Interviewer: The target is a DUF5666 domain-containing protein from candidate phyla bacteria: MTNTDKWEKVEMAPTWDFEESSEMIGTFIITEDKVGPNESKMHTFDVEGSIFGVWGNTVLDDRLKQVQPGDKAKIVYVGLEKSEKSGREYKNFEVYRSKKIGKSDES

The starting binder is a nanobody: QVQLQESGGGLVQPGGSLRLSCAASGFTSSNYILGWFRQAPGKEREFVAASVVISGSTNYADSVKGRFTISTDNAKNTVYLQMNSLNSGDTAVYYCAAQRLRPGRLSDENGYDYWGQGTQVTVSS

Modelled complex:
């Protein structure tokens, strides 16, 4: 029997929905491995004061290897593509890193 | 035990500056977010600034952008809030807060698990 409970709103743990918005711009924080049959990685970004997770795949994980914590990056979901070797579909991404050339945006 | 202790509050004239410090202890990794909140008399506590420790990224409330700067000294486990161009609307008790890195809004005070006791800042002519 509960007498008086205190309730806390459960915040959703957002991941970026590339189907809704194909482009994410954020500051990279960290990559975490996941335990499980698929062992997918989770890449965490700060998007204008909100922390989002991005589920990895082989393509995205590889492209993010050159992005360091603190780098501003853009991830663009290009769409589903088919491997010519296996015939399997995969999600393809482009990843851009903001150039750090000092005082100018004209890089 | 994570513990947070603020210092540096006081009385300052409008247009003046203060630097707040928050000494943090008990963290076992750099997977934390450190933030500053403030509460004026009769008002709800509001977000001021936050820093994501591992990446160094920072976020500010609109009311303090351009005037306040959050920074960290990782060697001393200390976070600072440099407050410039102070006005009477900045009078409040300022709290240091911390949370483990997790998805969500940095400005949501309910996400912060650890809080300091607060330090009073008074802006008065």
């Amino acid at each position: 029997m509960t007498n008086t409970d205190k309730w806390e709103k459960v915040e959703m743990a957002p991941t970026w929905d590339f189907e809704e918005s194909s482009e994410m711009i954020g500051t990279f924080i960290i990559t975490e491995d996941k335990v499980g049959p698929n062992e997918s990685k989770m890449h965490t970004f700060d998007v204008e004061g909100s922390i989002f997770g991005v589920w990895g795949n082989t393509v995205l994980d590889d492209r993010l290897k050159q992005v360091q914590p603190g780098d501003k990056a853009k991830i663009v979901y290009v769409g589903l593509e088919k491997s010519e070797k296996s015939g399997r579909e995969y999600k393809n991404f482009e990843v851009y890193r903001s150039k750090k050339i000092g005082k100018s945006d004209e890089s | 035990q994570v513990q947070l202790q603020e210092s540096g509050g006081g009385l300052v004239q409008p247009g003046g500056s203060l630097r707040l410090s928050c000494a943090a202890s008990g963290f076992t990794s750099s997977n934390y977010i450190l933030g500053w909140f403030r509460q004026a008399p009769g008002k709800e506590r509001e977000f001021v600034a936050a820093s994501v420790v591992i990446s160094g990224s920072t976020n500010y409330a609109d009311s303090v952008k351009g005037r306040f700067t959050i920074s960290t000294d990782n060697a001393k486990n200390t976070v600072y809030l440099q407050m410039n161009s102070l006005n009477s609307g900045d009078t409040a008790v300022y709290y240091c807060a911390a949370q483990r890195l997790r998805p969500g809004r940095l400005s949501d005070e309910n996400g912060y698990d650890y809080w300091g006791q607060g330090t009073q800042v008074t802006v008065s002519s």

Designer: Every structure and outcome here is predicted, and none comes from a binding measurement.

Interviewer: With each chain numbered sequentially, how does predicted affinity change with the binder swap L106Y?

Designer: It rises, and this candidate becomes the working design. In CDR3, Leu106 rests against the target's Gly49 and Ile51, with a backbone hydrogen bond to Gly49. Tyrosine keeps all that while also touching and hydrogen bonding to target Asp46. Binder Asn59 loses its hydrogen bonds to Asp46 and Gly49, but the tyrosine and some added packing elsewhere apparently outweigh this.

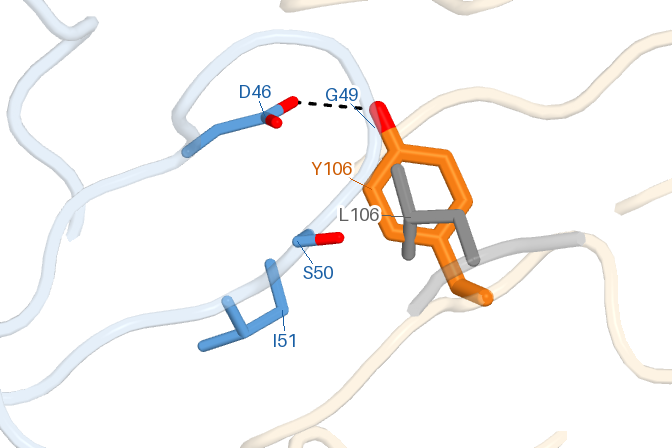
L106Y, with the old side chain gray, the new one orange, and target Asp46, Gly49, Ser50 and Ile51 blue. In every panel, a dashed line is a polar contact in that particular model; only those that persist from model to model count as bonds in the text.

Interviewer: Would S55R be considered an affinity-maturing change?

Designer: No, it sharply erodes predicted affinity. Ser55 in CDR2 lies against target Ile29, and with arginine the binder cannot be placed reliably. There may be too little room for such a long side chain.

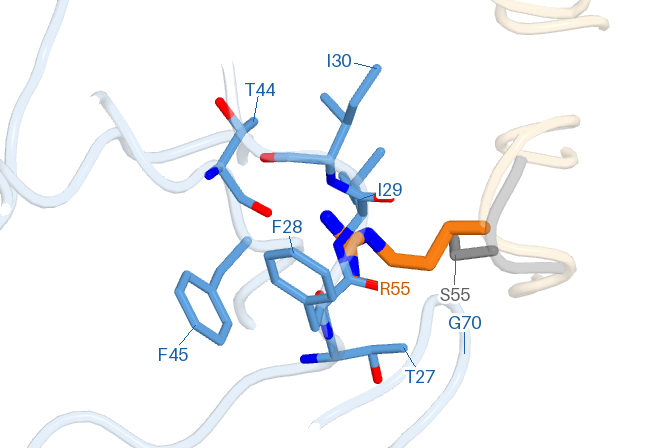
S55R laid onto the working design's pose, near target Thr27, Ile29, Ile30 and Thr44.

Interviewer: Can you tell me whether N31F damages the interface?

Designer: Yes, binding is expected to suffer. Asn31 in CDR1 only grazes target Ile30, whereas phenylalanine settles against it. That looks useful, so the contacts don't explain the loss.

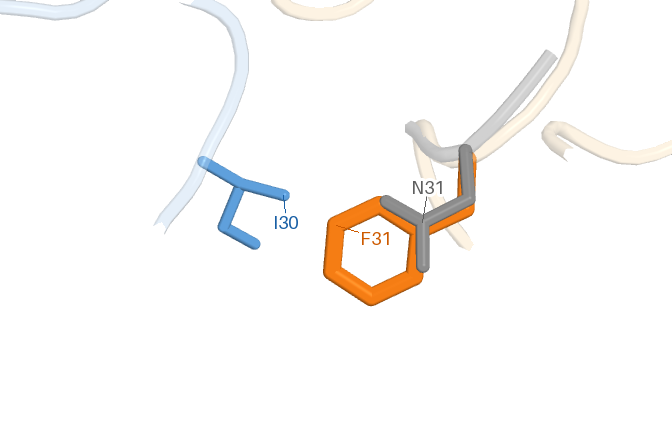
N31F beside target Ile30.

Interviewer: Is Y106D a gain-of-affinity swap?

Designer: No, it greatly reduces predicted affinity. The backbone bond to target Gly49 survives, but the hydrogen bond to target Asp46 goes, and both this position and binder Leu101 lose touch with target Ile51. Aspartate also brings a negative charge close to Asp46, which probably repels it.

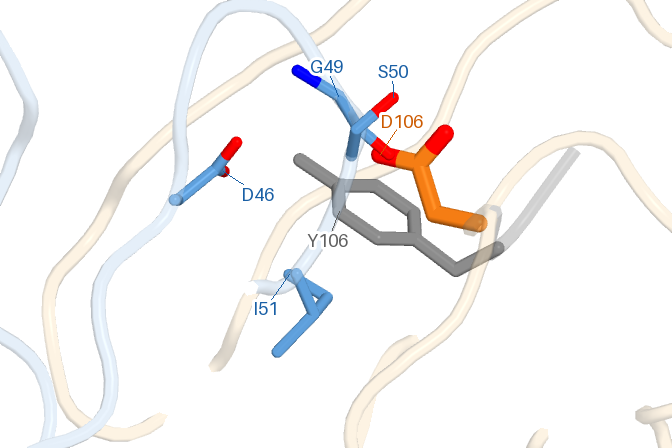
Y106D with target Asp46, Gly49, Ser50 and Ile51.

Interviewer: Evaluate the effect of G104N on affinity.

Designer: Computed affinity decreases steeply. Gly104 in CDR3 makes a backbone hydrogen bond with target Ile51, and so does asparagine, leaving no explanation in the contacts. Perhaps the loop needs a backbone shape that glycine adopts most easily.

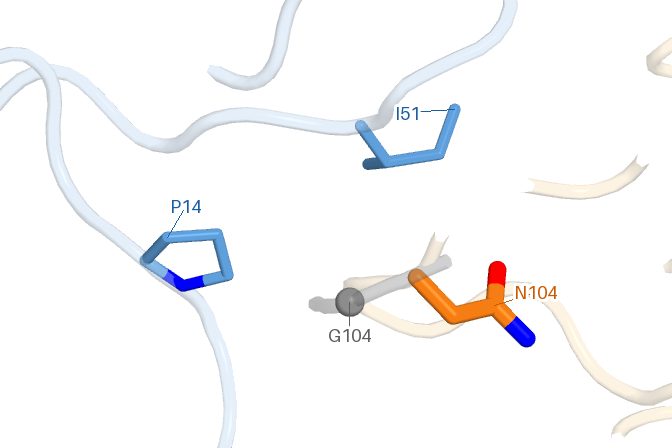
G104N with target Pro14 and Ile51.

Interviewer: Describe the change in predicted affinity from G104I.

Designer: It falls a long way. Where glycine pairs with the backbone of target Ile51, isoleucine leaves no dependable model of the complex. With a polar and a hydrophobic replacement both faring badly, glycine's small size or flexibility seems to matter.

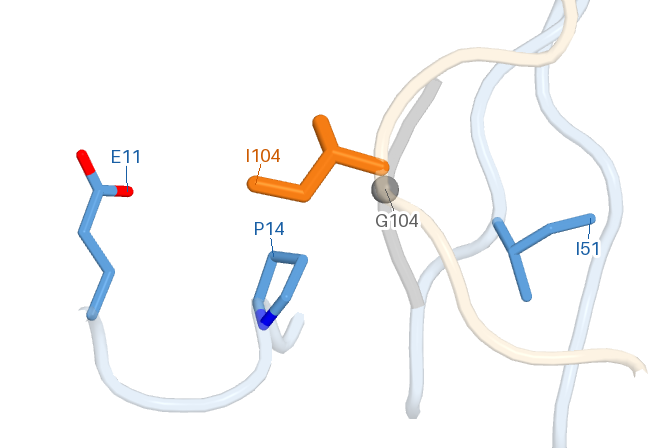
G104I laid onto the working design's pose, near target Glu11, Pro14 and Ile51.

Interviewer: Does S57F mature affinity?

Designer: No, it erodes modelled affinity. Ser57 in CDR2 touches the target's Thr27 and Asp46 and hydrogen bonds to the latter. Phenylalanine touches both and reaches target Ile29, but has no hydroxyl for that bond. Binder Ser55 gains a hydrogen bond to Ile29's backbone, while binder Ile54, Asn59 and Leu101 each lose some packing. The exchange seems to cost more than it returns.

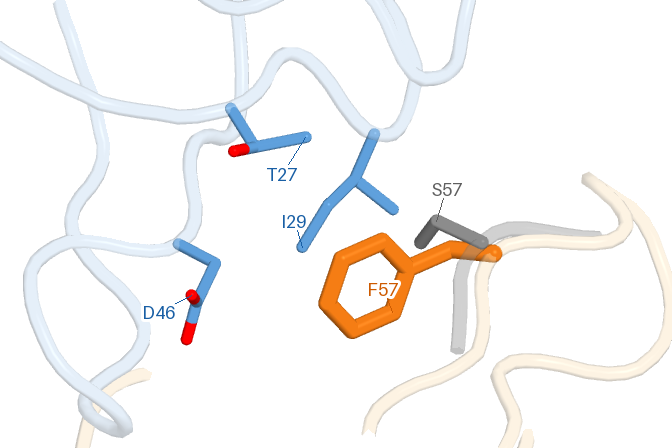
S57F with target Thr27, Ile29 and Asp46, the old binder laid onto the new pose.

Interviewer: Does R102L damage the interface?

Designer: Yes, predicted binding suffers badly. Arginine and leucine both merely brush target Ile51 from this CDR3 position, so the contacts offer no reason. Arginine might support the loop's shape or complement the target's acidic residues from a distance.

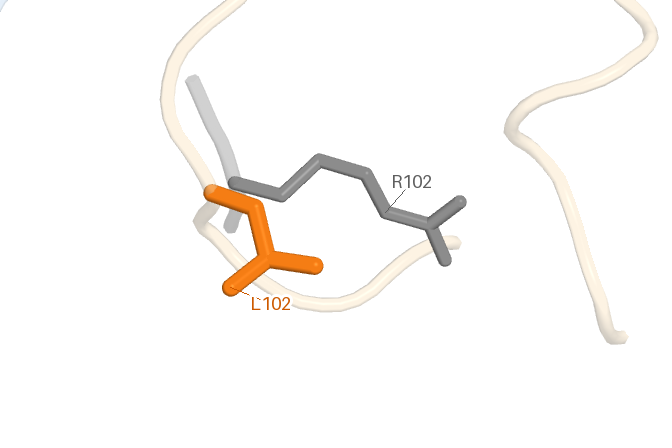
R102L, with no target residue close enough to draw.

Interviewer: Does Y32R bring a gain in affinity?

Designer: No, predicted affinity is essentially unchanged. Neither side chain at this CDR1 position keeps a lasting contact with the target, which may be why the swap is tolerated. The working design retains Tyr32.

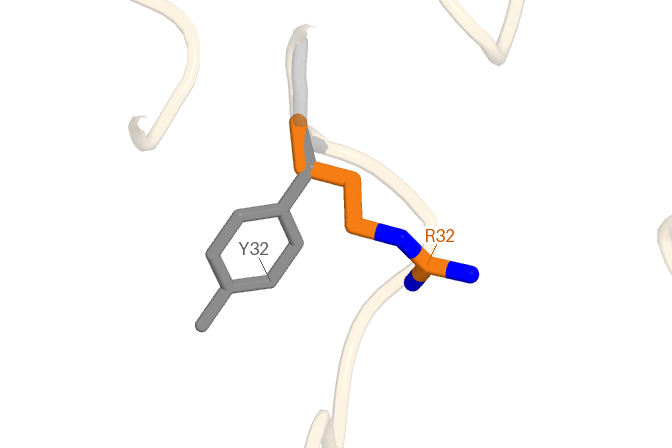
Y32R, with no target residue near enough to show.

Interviewer: Evaluate the effect of R105L.

Designer: Modelled affinity decreases. Arg105 in CDR3 skims the target's Gly49 and Ser50, and leucine sits more firmly on Ser50. That doesn't account for the decline, though a small polar serine probably offers leucine little reward.

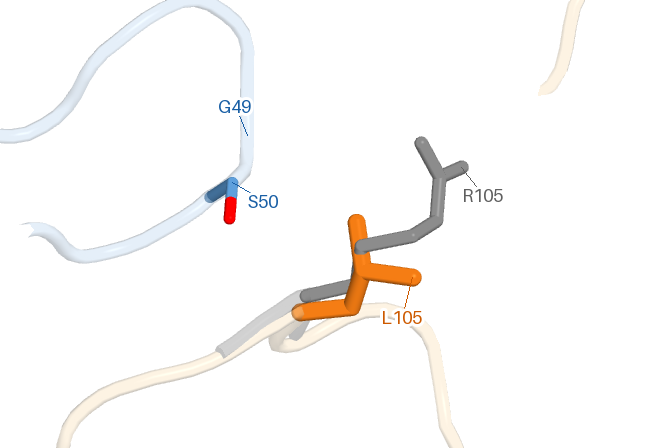
R105L beside target Gly49 and Ser50.

Interviewer: What happens to predicted affinity with P103D?

Designer: It falls sharply. Pro103 in CDR3 nestles against the target's Ala13 and Pro14, and the aspartate candidate finds no convincing placement. A short, negatively charged side chain may be poorly suited to this nonpolar patch.

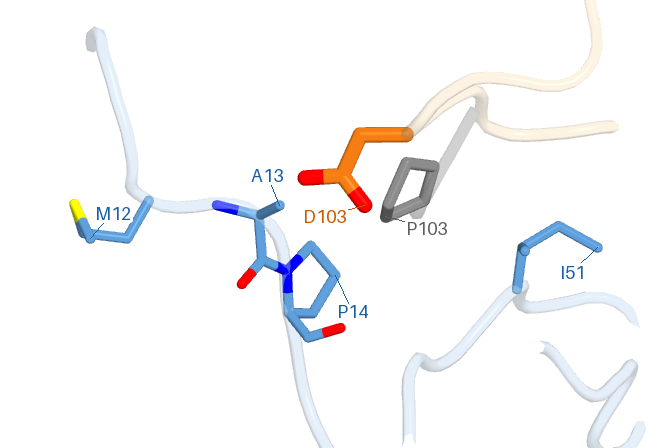
P103D laid onto the working design's pose, near target Met12, Ala13, Pro14 and Ile51.

Interviewer: Would N31R count as affinity-maturing?

Designer: Yes, it is predicted to mature affinity, and it joins L106Y in the working design. Asparagine hardly reaches target Ile30, while arginine forms a salt bridge with target Glu32. Since phenylalanine loses ground here, the benefit probably comes from a positive charge with enough reach, rather than from size alone.

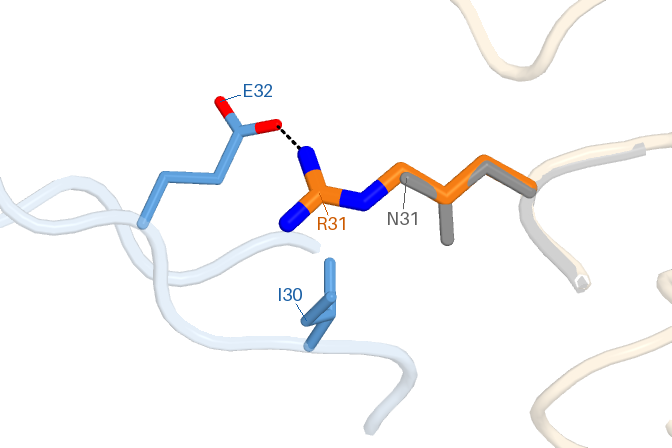
N31R with target Ile30 and Glu32.

Interviewer: Can you say whether L101I harms the interface?

Designer: Yes, binding suffers in the prediction. Leu101 in CDR3 spans the target's Ile29 and Ile51, but isoleucine reaches only Ile29. Binder Ile33 also loses its packing against Ile51, as does binder Ser57 against target Asp46. Branching closer to the backbone seems to fit this hydrophobic surface less well.

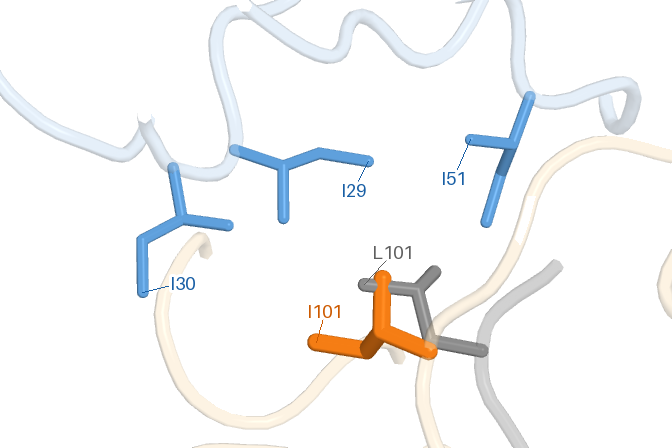
L101I with target Ile29, Ile30 and Ile51.

Interviewer: Is N59Y a gain-of-affinity swap?

Designer: No, it reduces computed affinity severely. Asn59 in CDR2 sits against target Gly49, and tyrosine yields no trustworthy arrangement of the pair. The ring may be too bulky so close to that target loop.

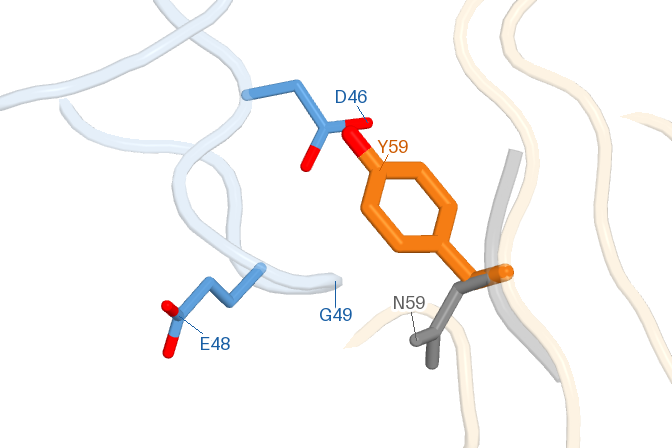
N59Y laid onto the working design's pose, near target Asp46, Glu48 and Gly49.

Interviewer: How would you evaluate S57P?

Designer: Predicted affinity decreases greatly. Proline still touches the target's Thr27 and Asp46 but, like phenylalanine, drops the hydrogen bond to Asp46, which suggests serine's hydroxyl matters. Binder Ile54 also leaves the target's Ile29 and Pro69, while binder Ser55 picks up Pro69. Proline's rigid backbone may add to the cost by distorting CDR2.

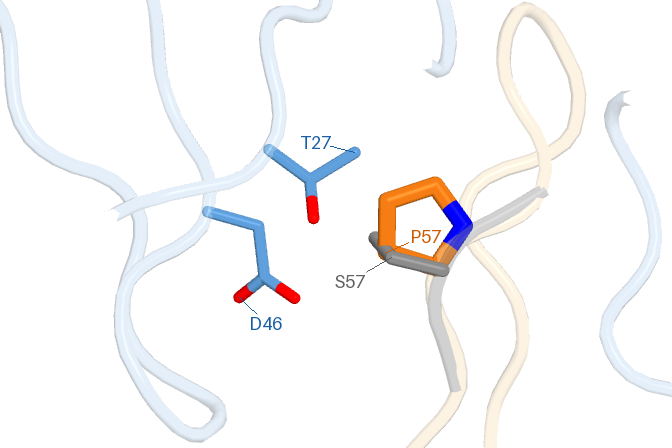
S57P with target Thr27 and Asp46, the old binder laid onto the new pose.

Interviewer: Describe the change in predicted affinity from P103R.

Designer: It rises, and the swap enters the working design. Just before the swap, Pro103 rests only on target Pro14. Arginine lies along the target's Ala13, Pro14, Met42, Ile51 and Phe52, hydrogen bonding to Thr15 and the backbones of Ala13 and Pro14. Binder Ile33 and Leu101 lose contact with Ile51, apparently an affordable price. Unlike aspartate, arginine has a long stem for packing and a tip that donates hydrogen bonds, which may explain their opposite outcomes.

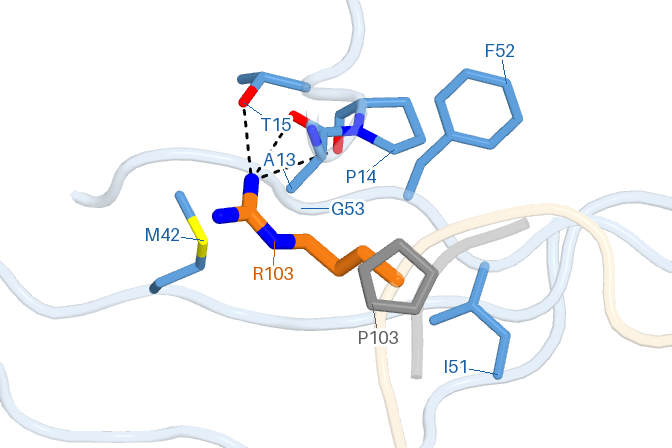
P103R with target Ala13, Pro14, Thr15, Met42, Ile51 and Phe52.

Interviewer: Which candidate is best overall?

Designer: The one carrying L106Y, N31R and P103R. It is predicted to bind far better than the starting nanobody, with a confidently modelled interface.

Its sequence is: QVQLQESGGGLVQPGGSLRLSCAASGFTSSRYILGWFRQAPGKEREFVAASVVISGSTNYADSVKGRFTISTDNAKNTVYLQMNSLNSGDTAVYYCAAQRLRRGRYSDENGYDYWGQGTQVTVSS

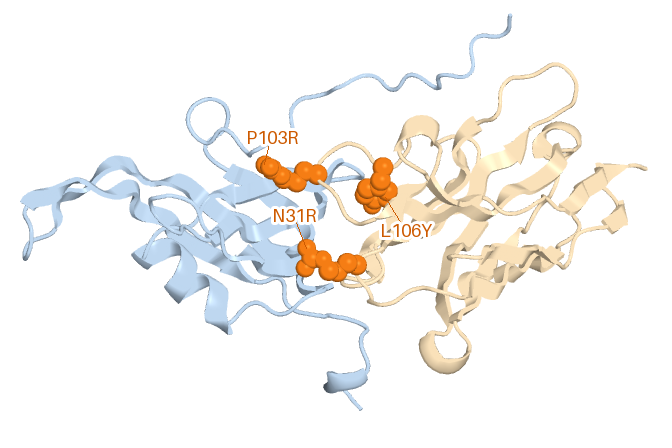
The whole final complex, with the target pale blue, the binder pale orange, and binder Arg31, Arg103 and Tyr106 side chains as orange spheres.

Interviewer: What does this target want from a binder?

Designer: The predictions favor a CDR3 that pairs with the target's backbone, Gly104 with target Ile51 and Tyr106 with target Gly49. They favor hydroxyls at binder positions 57 and 106 for target Asp46, a long positive side chain at 31 for target Glu32, and a long hydrogen bond donor at 103 for the target loop from Ala13 to Thr15. Binder Val52, Ile54 and Leu101 supply hydrophobic cover for target Ile29.

They also favor keeping the binder's Ser55 and Asn59 compact and retaining Arg102 and Arg105, although those arginines make little contact. They argue against aspartate at 103 or 106, replacing Gly104, isoleucine at 101, proline at 57, and phenylalanine at 31 or 57, where extra hydrophobic contact comes with weaker predicted binding.